Target, a Fic family protein from Bacillales: PPAPFFIKEEMKQLMIWYEQAETKKLHPVTRGAMLHAIFVGIHPFIDGNGRTSRLLLNLELMKAGFPPIVIKVEDRITYYEALDKAHTQKEYDDFINLVAGEVEDSLDLYLSTINKNI

Starting design, a 70-residue minibinder: QKEKEDIIEAFKLVYKLVKKIAKEIEKKLKKSGGSSKKARRRFKLILEMLKEAKEFLPKQEDKVEKKYEN

The two are predicted to dock like this:
């Protein structure tokens, strides 16, 4: 398949995007979600693209002080649909909202644990 | 052959990005002093993620080599 034919240029553009001042001003959840979605859409590896994209997302979240997240089993269909929309339509909002929800759920669980102890 | 080189270059760029972000996280955790159990737990998770990246990413290069071994 010809897809690897453009990988070098697409990866170069991803690195340029990551270093832009506008990208650095994004909310960390937005930036991490977009980094994940853009990388996995390029699909540069033979396998492990999903694992790598989730690693990149979680590193961005942890840089900003958020806990790492896990995509819940019940959210997997929404996850793949949001990524497909990001890849085919360049519309990232569904994926950003999914990631934001996972972060919020993780924080709510933490707050629930603290409230039990009070 | 060009495909092989492009995939390997992509791998190297990703590895560089992962190391850069991880180094920035390490700096922030050291400056914060790690005063709580949460700070120590986050540092441990970062180290585990870095260990996984160091083991996983080089294996991608081997997989490319095997695919184009004709």
């Amino acid at each position: 398949p010809p897809a690897p034919f453009f990988i070098k240029e697409e990866m170069k553009q991803l690195m340029i995007w990551y270093e832009q001042a506008e990208t650095k001003k994004l909310h960390p959840v937005t930036r991490g979600a977009m980094l994940h979605a853009i990388f996995v859409g390029i699909h540069p590896f033979i396998d492990g693209n999903g694992r790598t994209s989730r690693l990149l997302l979680n590193l961005e979240l942890m840089k900003a002080g958020f806990p790492p997240i896990v995509i819940k089993v019940e959210d997997r269909i929404t996850y793949y649909e949001a990524l497909d929309k990001a890849h085919t339509q360049k519309e990232y909002d569904d994926f950003i909202n999914l990631v934001a929800g996972e972060v919020e759920d993780s924080l709510d669980l933490y707050l629930s644990t603290i409230n039990k102890n009070i | 052959q060009k495909e092989k080189e492009d995939i390997i270059e992509a791998f190297k760029l990703v590895y560089k990005l992962v190391k850069k972000i991880a180094k920035e996280i390490e700096k922030k955790l050291k400056k914060s002093g790690g005063s709580s159990k949460k700070a120590r737990r986050r540092f441990k998770l970062i180290l585990e993620m870095l260990k996984e990246a160091k083991e996983f990413l080089p294996k991608q290069e081997d997989k490319v080599e095997k695919k184009y071994e004709n």

The site is a largely hydrophobic helical surface of the target that includes M11, M15, Y18, F39, L55, L56, L59 and M62, next to a loop running from P44 to G48. Binder helix 1 stretches from target P4 to K63, and helix 2 returns from target M62 to the loop. All structures and changes in binding described here are computed, and none has been measured.

## Variant 1: L17→V, L45→I, Q60→R

Relative to the starting design, L17→V, L45→I and Q60→R together make a poorer predicted binder. In the starting complex, binder L17 rests against target M15, Y18 and L56, while binder L45 only grazes target M62 and P68. Binder Q60 lies on target F45 and hydrogen-bonds to the backbone of target D47. The variant has no reliable pose, so its contacts cannot be read and no single mutation can be blamed.

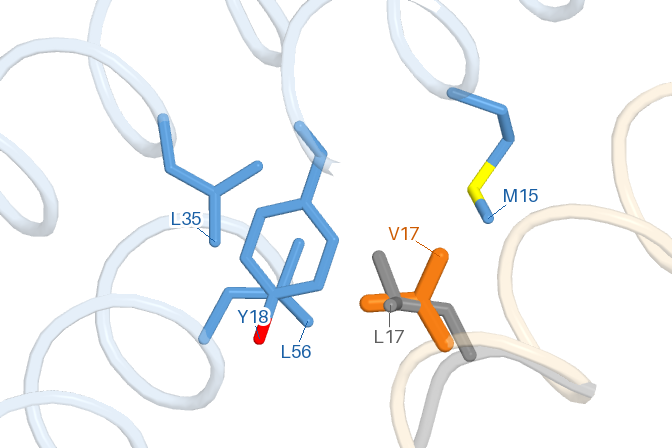
L17→V beside target M15, Y18, L35 and L56, with the old side chain in gray, the new one in orange and target residues in blue. Here and below, any dashes link polar atoms that lie close in one sampled model; the text counts only contacts that most of the models share.

## Variant 2: L57→E

The L57→E variant is predicted to lose affinity. Binder L57 sits against target F45, and with glutamate there the model cannot place the binder with confidence. A charged carboxylate is probably a poor partner for that nonpolar ring.

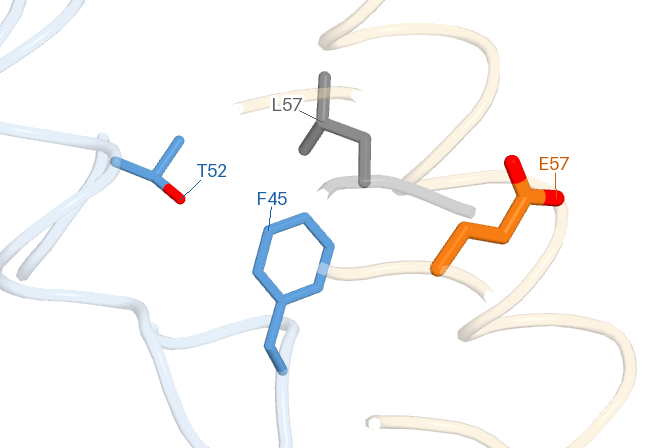
L57→E with target F45 and T52.

## Variant 3: I7→M

With I7→M, predicted binding holds. Binder I7 only brushes target I7 and P44, whereas the longer methionine reaches target I46. One hydrophobic contact seems about as useful as the other, and the starting design remains the current lead.

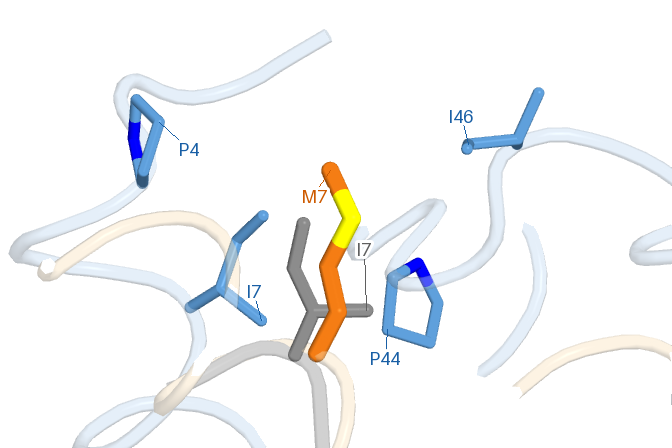
I7→M among target P4, I7, P44 and I46.

## Variant 4: D6→Y, I7→L, I25→T

For D6→Y, I7→L and I25→T, predicted affinity is greatly improved over the current lead. Binder D6 packs against target K8 alone, but the broad tyrosine ring also covers target P2, P4 and F5. Binder L7 settles against target P4 and I7. Binder T25 keeps the isoleucine's contacts with target M62 and K63, and replaces packing on target L59 with a hydrogen bond to its backbone.

Elsewhere, binder E9 gains a salt bridge to target K8, and binder A10 and L13 gain contacts with target K8 and K12, respectively. Binder A10, V18 and E24 lose their packing on target P44, L59 and K63. Better anchoring at both ends of helix 1 may explain the gain, though the credit cannot be divided. All three mutations carry forward.

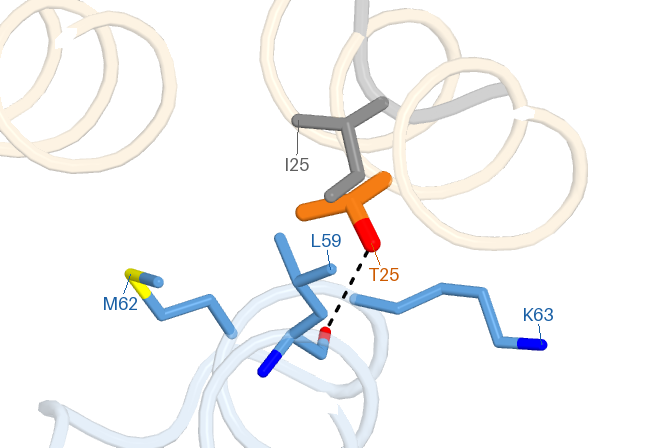
I25→T with target L59, M62 and K63.

## Variant 5: F11→G

Compared with the current lead, F11→G gives an equivalent predicted binder. Binder F11 leans on target F45, which glycine hardly reaches. The ring appears dispensable here, perhaps because other binder residues also cover target F45. The lead keeps F11.

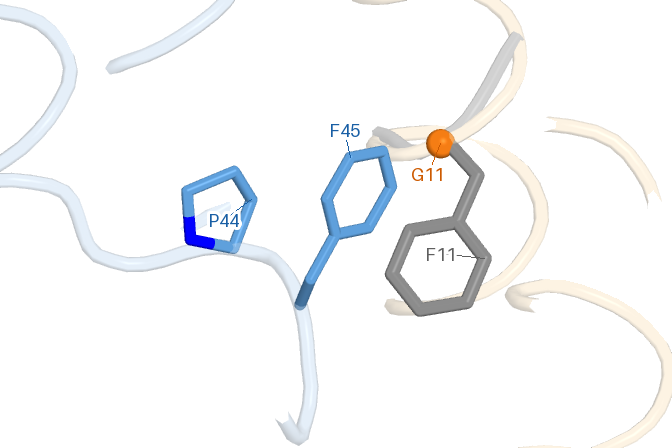
F11→G near target P44 and F45.

## Variant 6: E3→N, Q60→N

The variant carrying E3→N and Q60→N loses much of its predicted affinity. In the lead, binder E3 lies against target P2 and P4, and binder Q60 packs on target F45 and hydrogen-bonds to target D47. Both mutations shorten a side chain, but no dependable pose emerges, and this variant alone cannot show which matters.

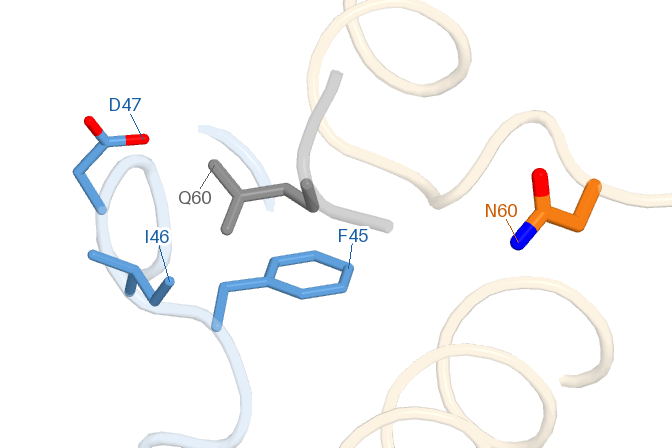
Q60→N with target F45, I46 and D47, the variant laid onto the earlier design's pose.

## Variant 7: E9→P, F11→V, L17→R

With E9→P, F11→V and L17→R, predicted binding worsens sharply. The mutations replace binder E9, which pairs with target K8, binder F11 on target F45, and binder L17, nestled among target L14, M15, Y18 and L56. The new pose is uncertain. Proline may disrupt helix 1, and arginine would bring charge into a hydrophobic pocket, so either could account for the loss.

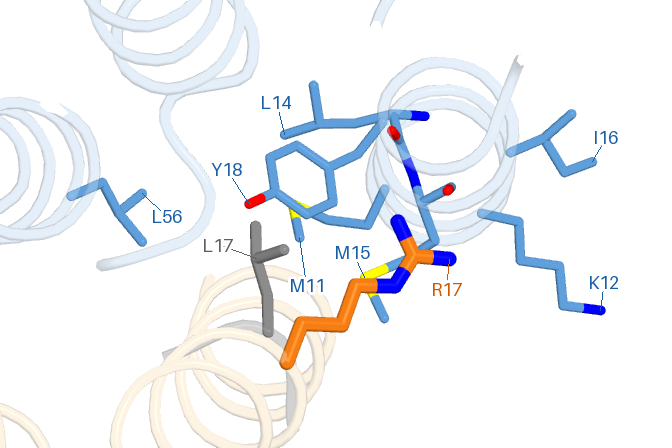
L17→R near target L14, M15, Y18 and L56, the variant laid onto the earlier design's pose.

## Variant 8: L57→I

For L57→I, the current lead's predicted affinity is retained. Isoleucine makes only glancing contact with target F45, where leucine packs against it. Taken with L57→E, this suggests that nonpolar character matters more here than a close fit. The lead keeps L57.

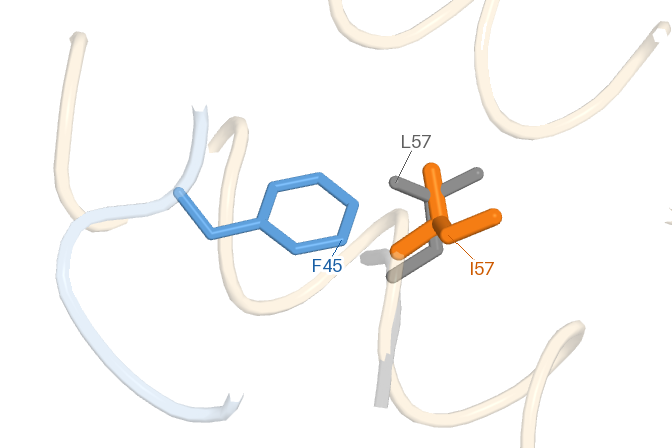
L57→I beside target F45.

## Variant 9: L7→E, K20→P

Relative to the current lead, L7→E with K20→P makes a far poorer predicted binder. Binder L7 contacts target P4 and I7, while binder K20 lies along target Y18 and forms a salt bridge with target E19. The variant cannot be placed reliably. Charge at a nonpolar contact, the lost salt bridge and a proline within the helix are all plausible causes.

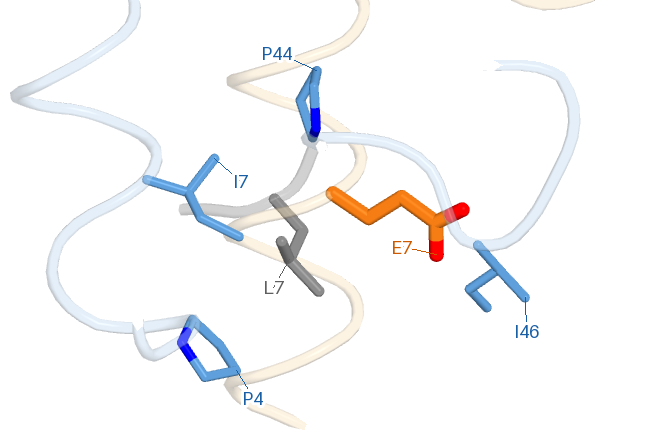
L7→E among target P4, I7, P44 and I46.

## Variant 10: Y6→D, K20→L, R42→I

The Y6→D, K20→L and R42→I variant loses affinity in the prediction. Binder D6 gains a salt bridge to target K8 and still touches target P4 and F5, but no longer reaches target P2. Binder L20 stays on target Y18 but cannot pair with target E19. Binder I42 has no lasting target contact, whereas arginine hydrogen-bonds to the backbone of target G65. The new salt bridge apparently does not offset these combined losses.

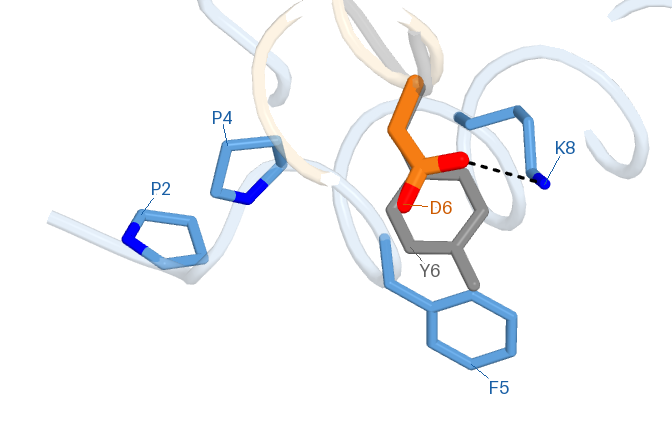
Y6→D with target P2, P4, F5 and K8.

## Variant 11: L17→Y, M49→L

With L17→Y and M49→L, modelled binding worsens greatly. Binder L17 occupies the pocket at target L14, M15, Y18 and L56, and binder M49 lies across target L55, N58 and M62. No trustworthy pose remains. Tyrosine may be too bulky for the pocket, or branched leucine may fit less well than flexible methionine.

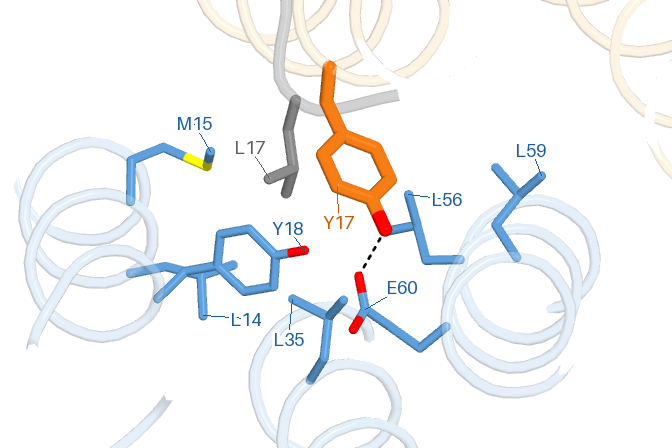
L17→Y surrounded by target L14, M15, Y18, L35, L56, L59 and E60.

## Variant 12: F56→I, Q60→N

For F56→I with Q60→N, predicted affinity is much improved over the current lead. Binder F56 packs on target F45 and G48, while isoleucine contacts target F45 and R51. Binder N60 stays on target F45 and hydrogen-bonds to the backbone of both target I46 and D47, where glutamine bonds only to D47. Binder L13, L17 and K38 lose contacts with target K12, M15 and Y110, respectively.

The smaller side chains may let helix 2 fit the loop more closely, though neither is tested alone. Both carry forward. Q60→N also appears in variant 6, which shifts suspicion there toward E3→N.

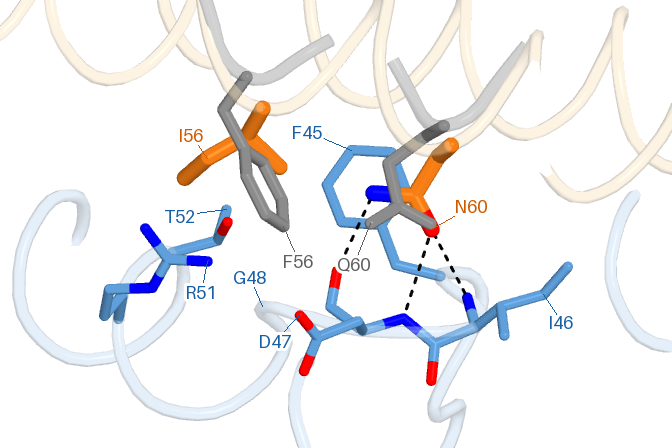
F56→I and Q60→N along target F45, I46, D47, G48, R51 and T52.

## Variant 13: E3→N

Against the current lead, E3→N alone yields a much poorer predicted binder. Binder E3 packs on target P4, and the asparagine variant has no reliable pose. That modest contact does not explain so large an effect. Glutamate's length, or its ability to stabilize the start of a helix, may be involved.

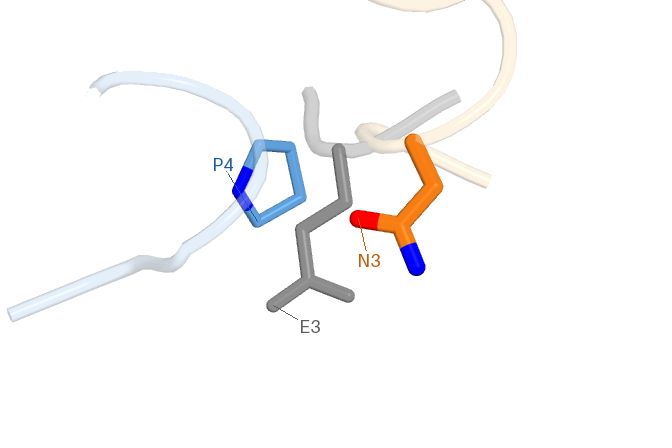
E3→N beside target P4.

## Variant 14: E52→Q, L57→F, N60→H

The variant with E52→Q, L57→F and N60→H is predicted to lose a great deal of affinity. Binder E52 only skims target R51 and L55, and binder L57 skims target F45, while binder N60 bonds to the backbone of target I46 and D47. The new pose is unresolved. Two added rings might crowd the loop or break those bonds, but the mutations cannot be separated.

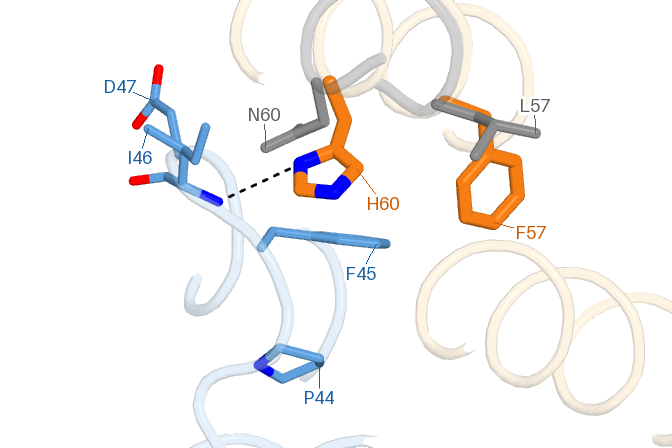
N60→H and L57→F with target P44, F45, I46 and D47.

## Variant 15: F11→G, L17→Q, I21→K

With F11→G, L17→Q and I21→K, predicted binding falls steeply. In the lead, binder F11 touches target F45, binder L17 contacts target L14, Y18 and L56, and binder I21 contacts target Y18 and L59. The model finds no convincing placement. Since F11→G is tolerated in an earlier lead, the polar side chains on this hydrophobic stretch are the likelier cause.

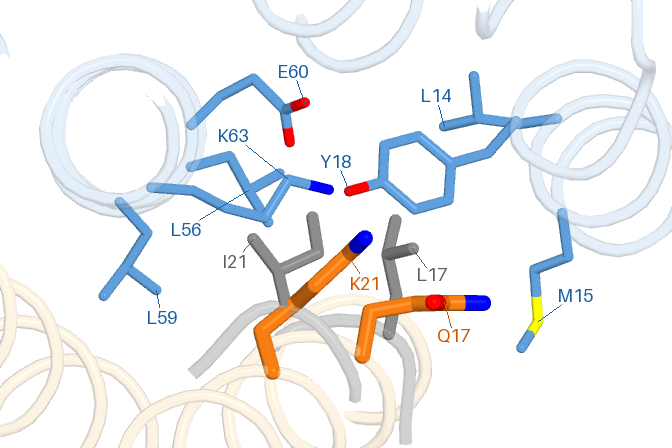
L17→Q and I21→K near target Y18, L56 and L59, the variant laid onto the earlier design's pose.

## Variant 16: V14→T

For V14→T, predicted affinity is improved over the current lead. Threonine is close to valine in shape and keeps its contacts with target F39 and F45, but not those with target M11 and P44. Binder V18 also loses contact with target L55. No new hydrogen bond appears, so the contacts do not explain the gain. T14 carries forward.

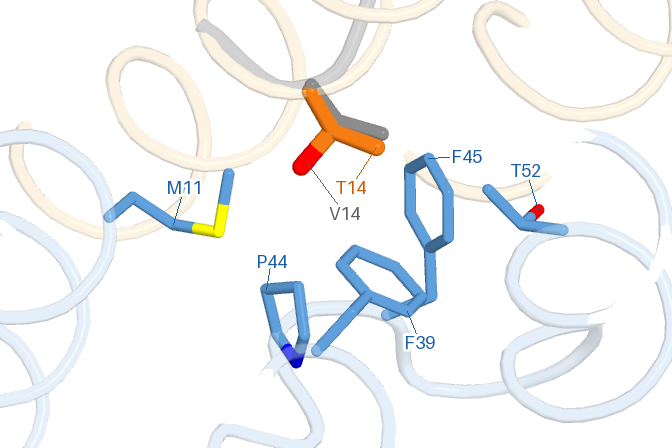
V14→T among target M11, F39, P44, F45 and T52.

## Variant 17: R40→K

Relative to the current lead, R40→K makes an equivalent predicted binder. Neither side chain has a persistent contact with the target, and the positive charge is preserved, which probably explains the lack of effect. The lead keeps R40.

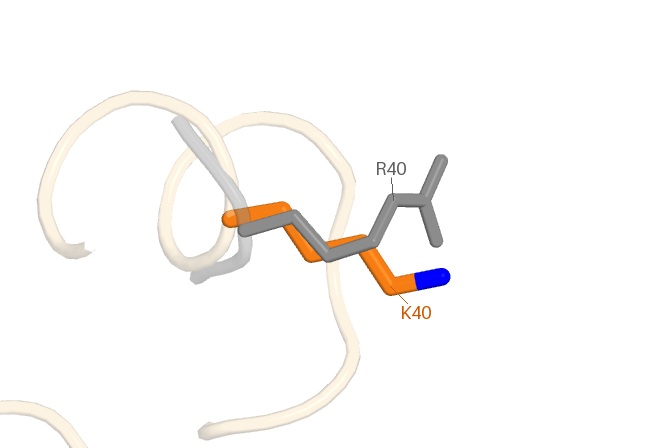
R40→K, with no target residue close enough to be drawn.

## Variant 18: E3→N, Y6→D, T14→I

The E3→N, Y6→D and T14→I variant suffers a large loss of predicted affinity. In the lead, binder E3 and Y6 together cover target P2, P4, F5 and K8, and binder T14 sits on target F39 and F45. The variant's pose is uncertain. E3→N causes a large predicted loss by itself in variant 13, so little can be learned about the other two mutations.

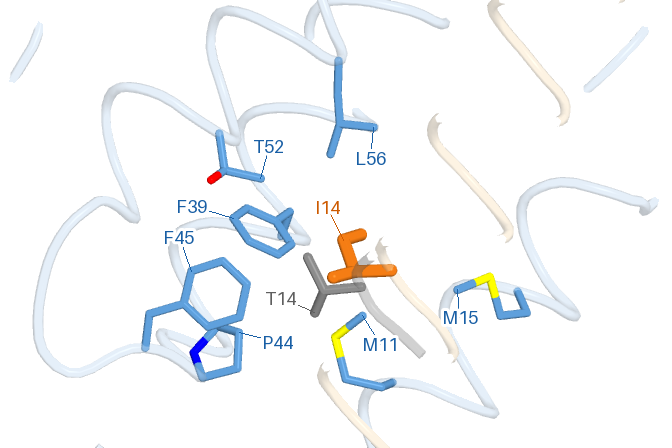
T14→I near target M11, F39, P44 and F45.

## Variant 19: F11→G, K20→L, R42→T

With F11→G, K20→L and R42→T, predicted binding worsens. Binder G11 gives up most of the ring's contact with target P44 and F45. Binder L20 keeps target Y18 but loses the salt bridge to target E19, and binder T42 only grazes target M62, on which arginine packs. Binder L7 and M49 gain contacts with target I7 and M62, while binder N60 loses its bond to the backbone of target D47.

Variant 10 also replaces binder K20 and R42 and also fares worse, hinting that at least one of them matters. The lead is unchanged.

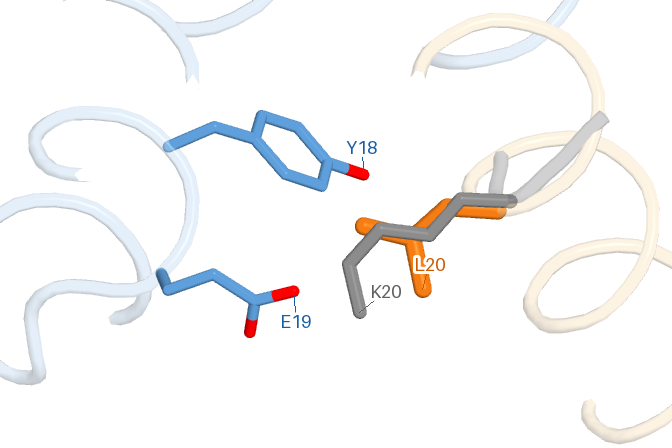
K20→L with target Y18 and E19.

## The final design

The best design overall is variant 16: QKEKEYLIEAFKLTYKLVKKIAKETEKKLKKSGGSSKKARRRFKLILEMLKEAKEILPKNEDKVEKKYEN

It carries D6→Y, I7→L, V14→T, I25→T, F56→I and Q60→N. It is predicted to bind far better than the starting design, and its interface is modelled with confidence.

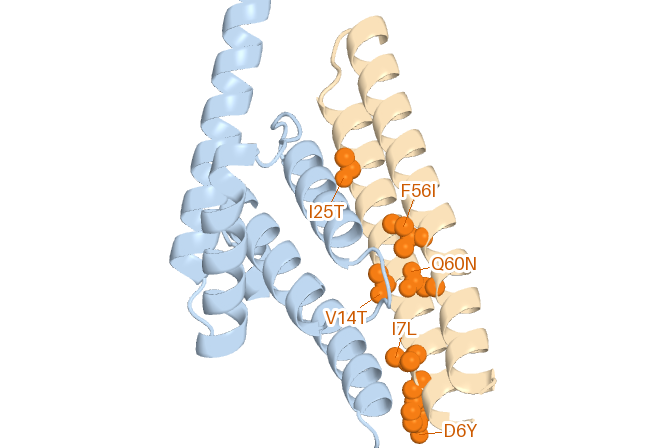
The whole final complex, with the target in pale blue, the binder in pale orange and side chains that differ from the start as orange spheres.

## What this target wants from a binder

Along helix 1, the predictions favor a hydrophobic center. Binder L17 and I21 cover target L14, Y18, L56 and L59, and every variant replacing L17 fares worse, although always alongside other mutations. At binder position 14, threonine is preferred to valine against target F39 and F45. Near target P2 to K8, the favored combination is binder E3, an aromatic Y6 and a nonpolar residue at 7. Farther along, binder K20 pairs with target E19, and binder T25 offers a hydroxyl to the backbone of target L59.

On helix 2, the best design lays binder M49 across target L55, N58 and L59. At the target loop, the predictions favor binder I56 together with N60, whose short amide reaches the backbone of target I46 and D47, plus leucine or isoleucine at binder position 57. Binder position 40 accepts lysine, and position 11 tolerates glycine as a lone mutation.

The clearest mutations to avoid are E3→N and L57→E, each predicted to weaken binding by itself. Combined variants also argue, less firmly, against prolines in helix 1, polar or charged residues at binder positions 17 and 21, added bulk at 17, 57 and 60, and replacing K20 and R42 together.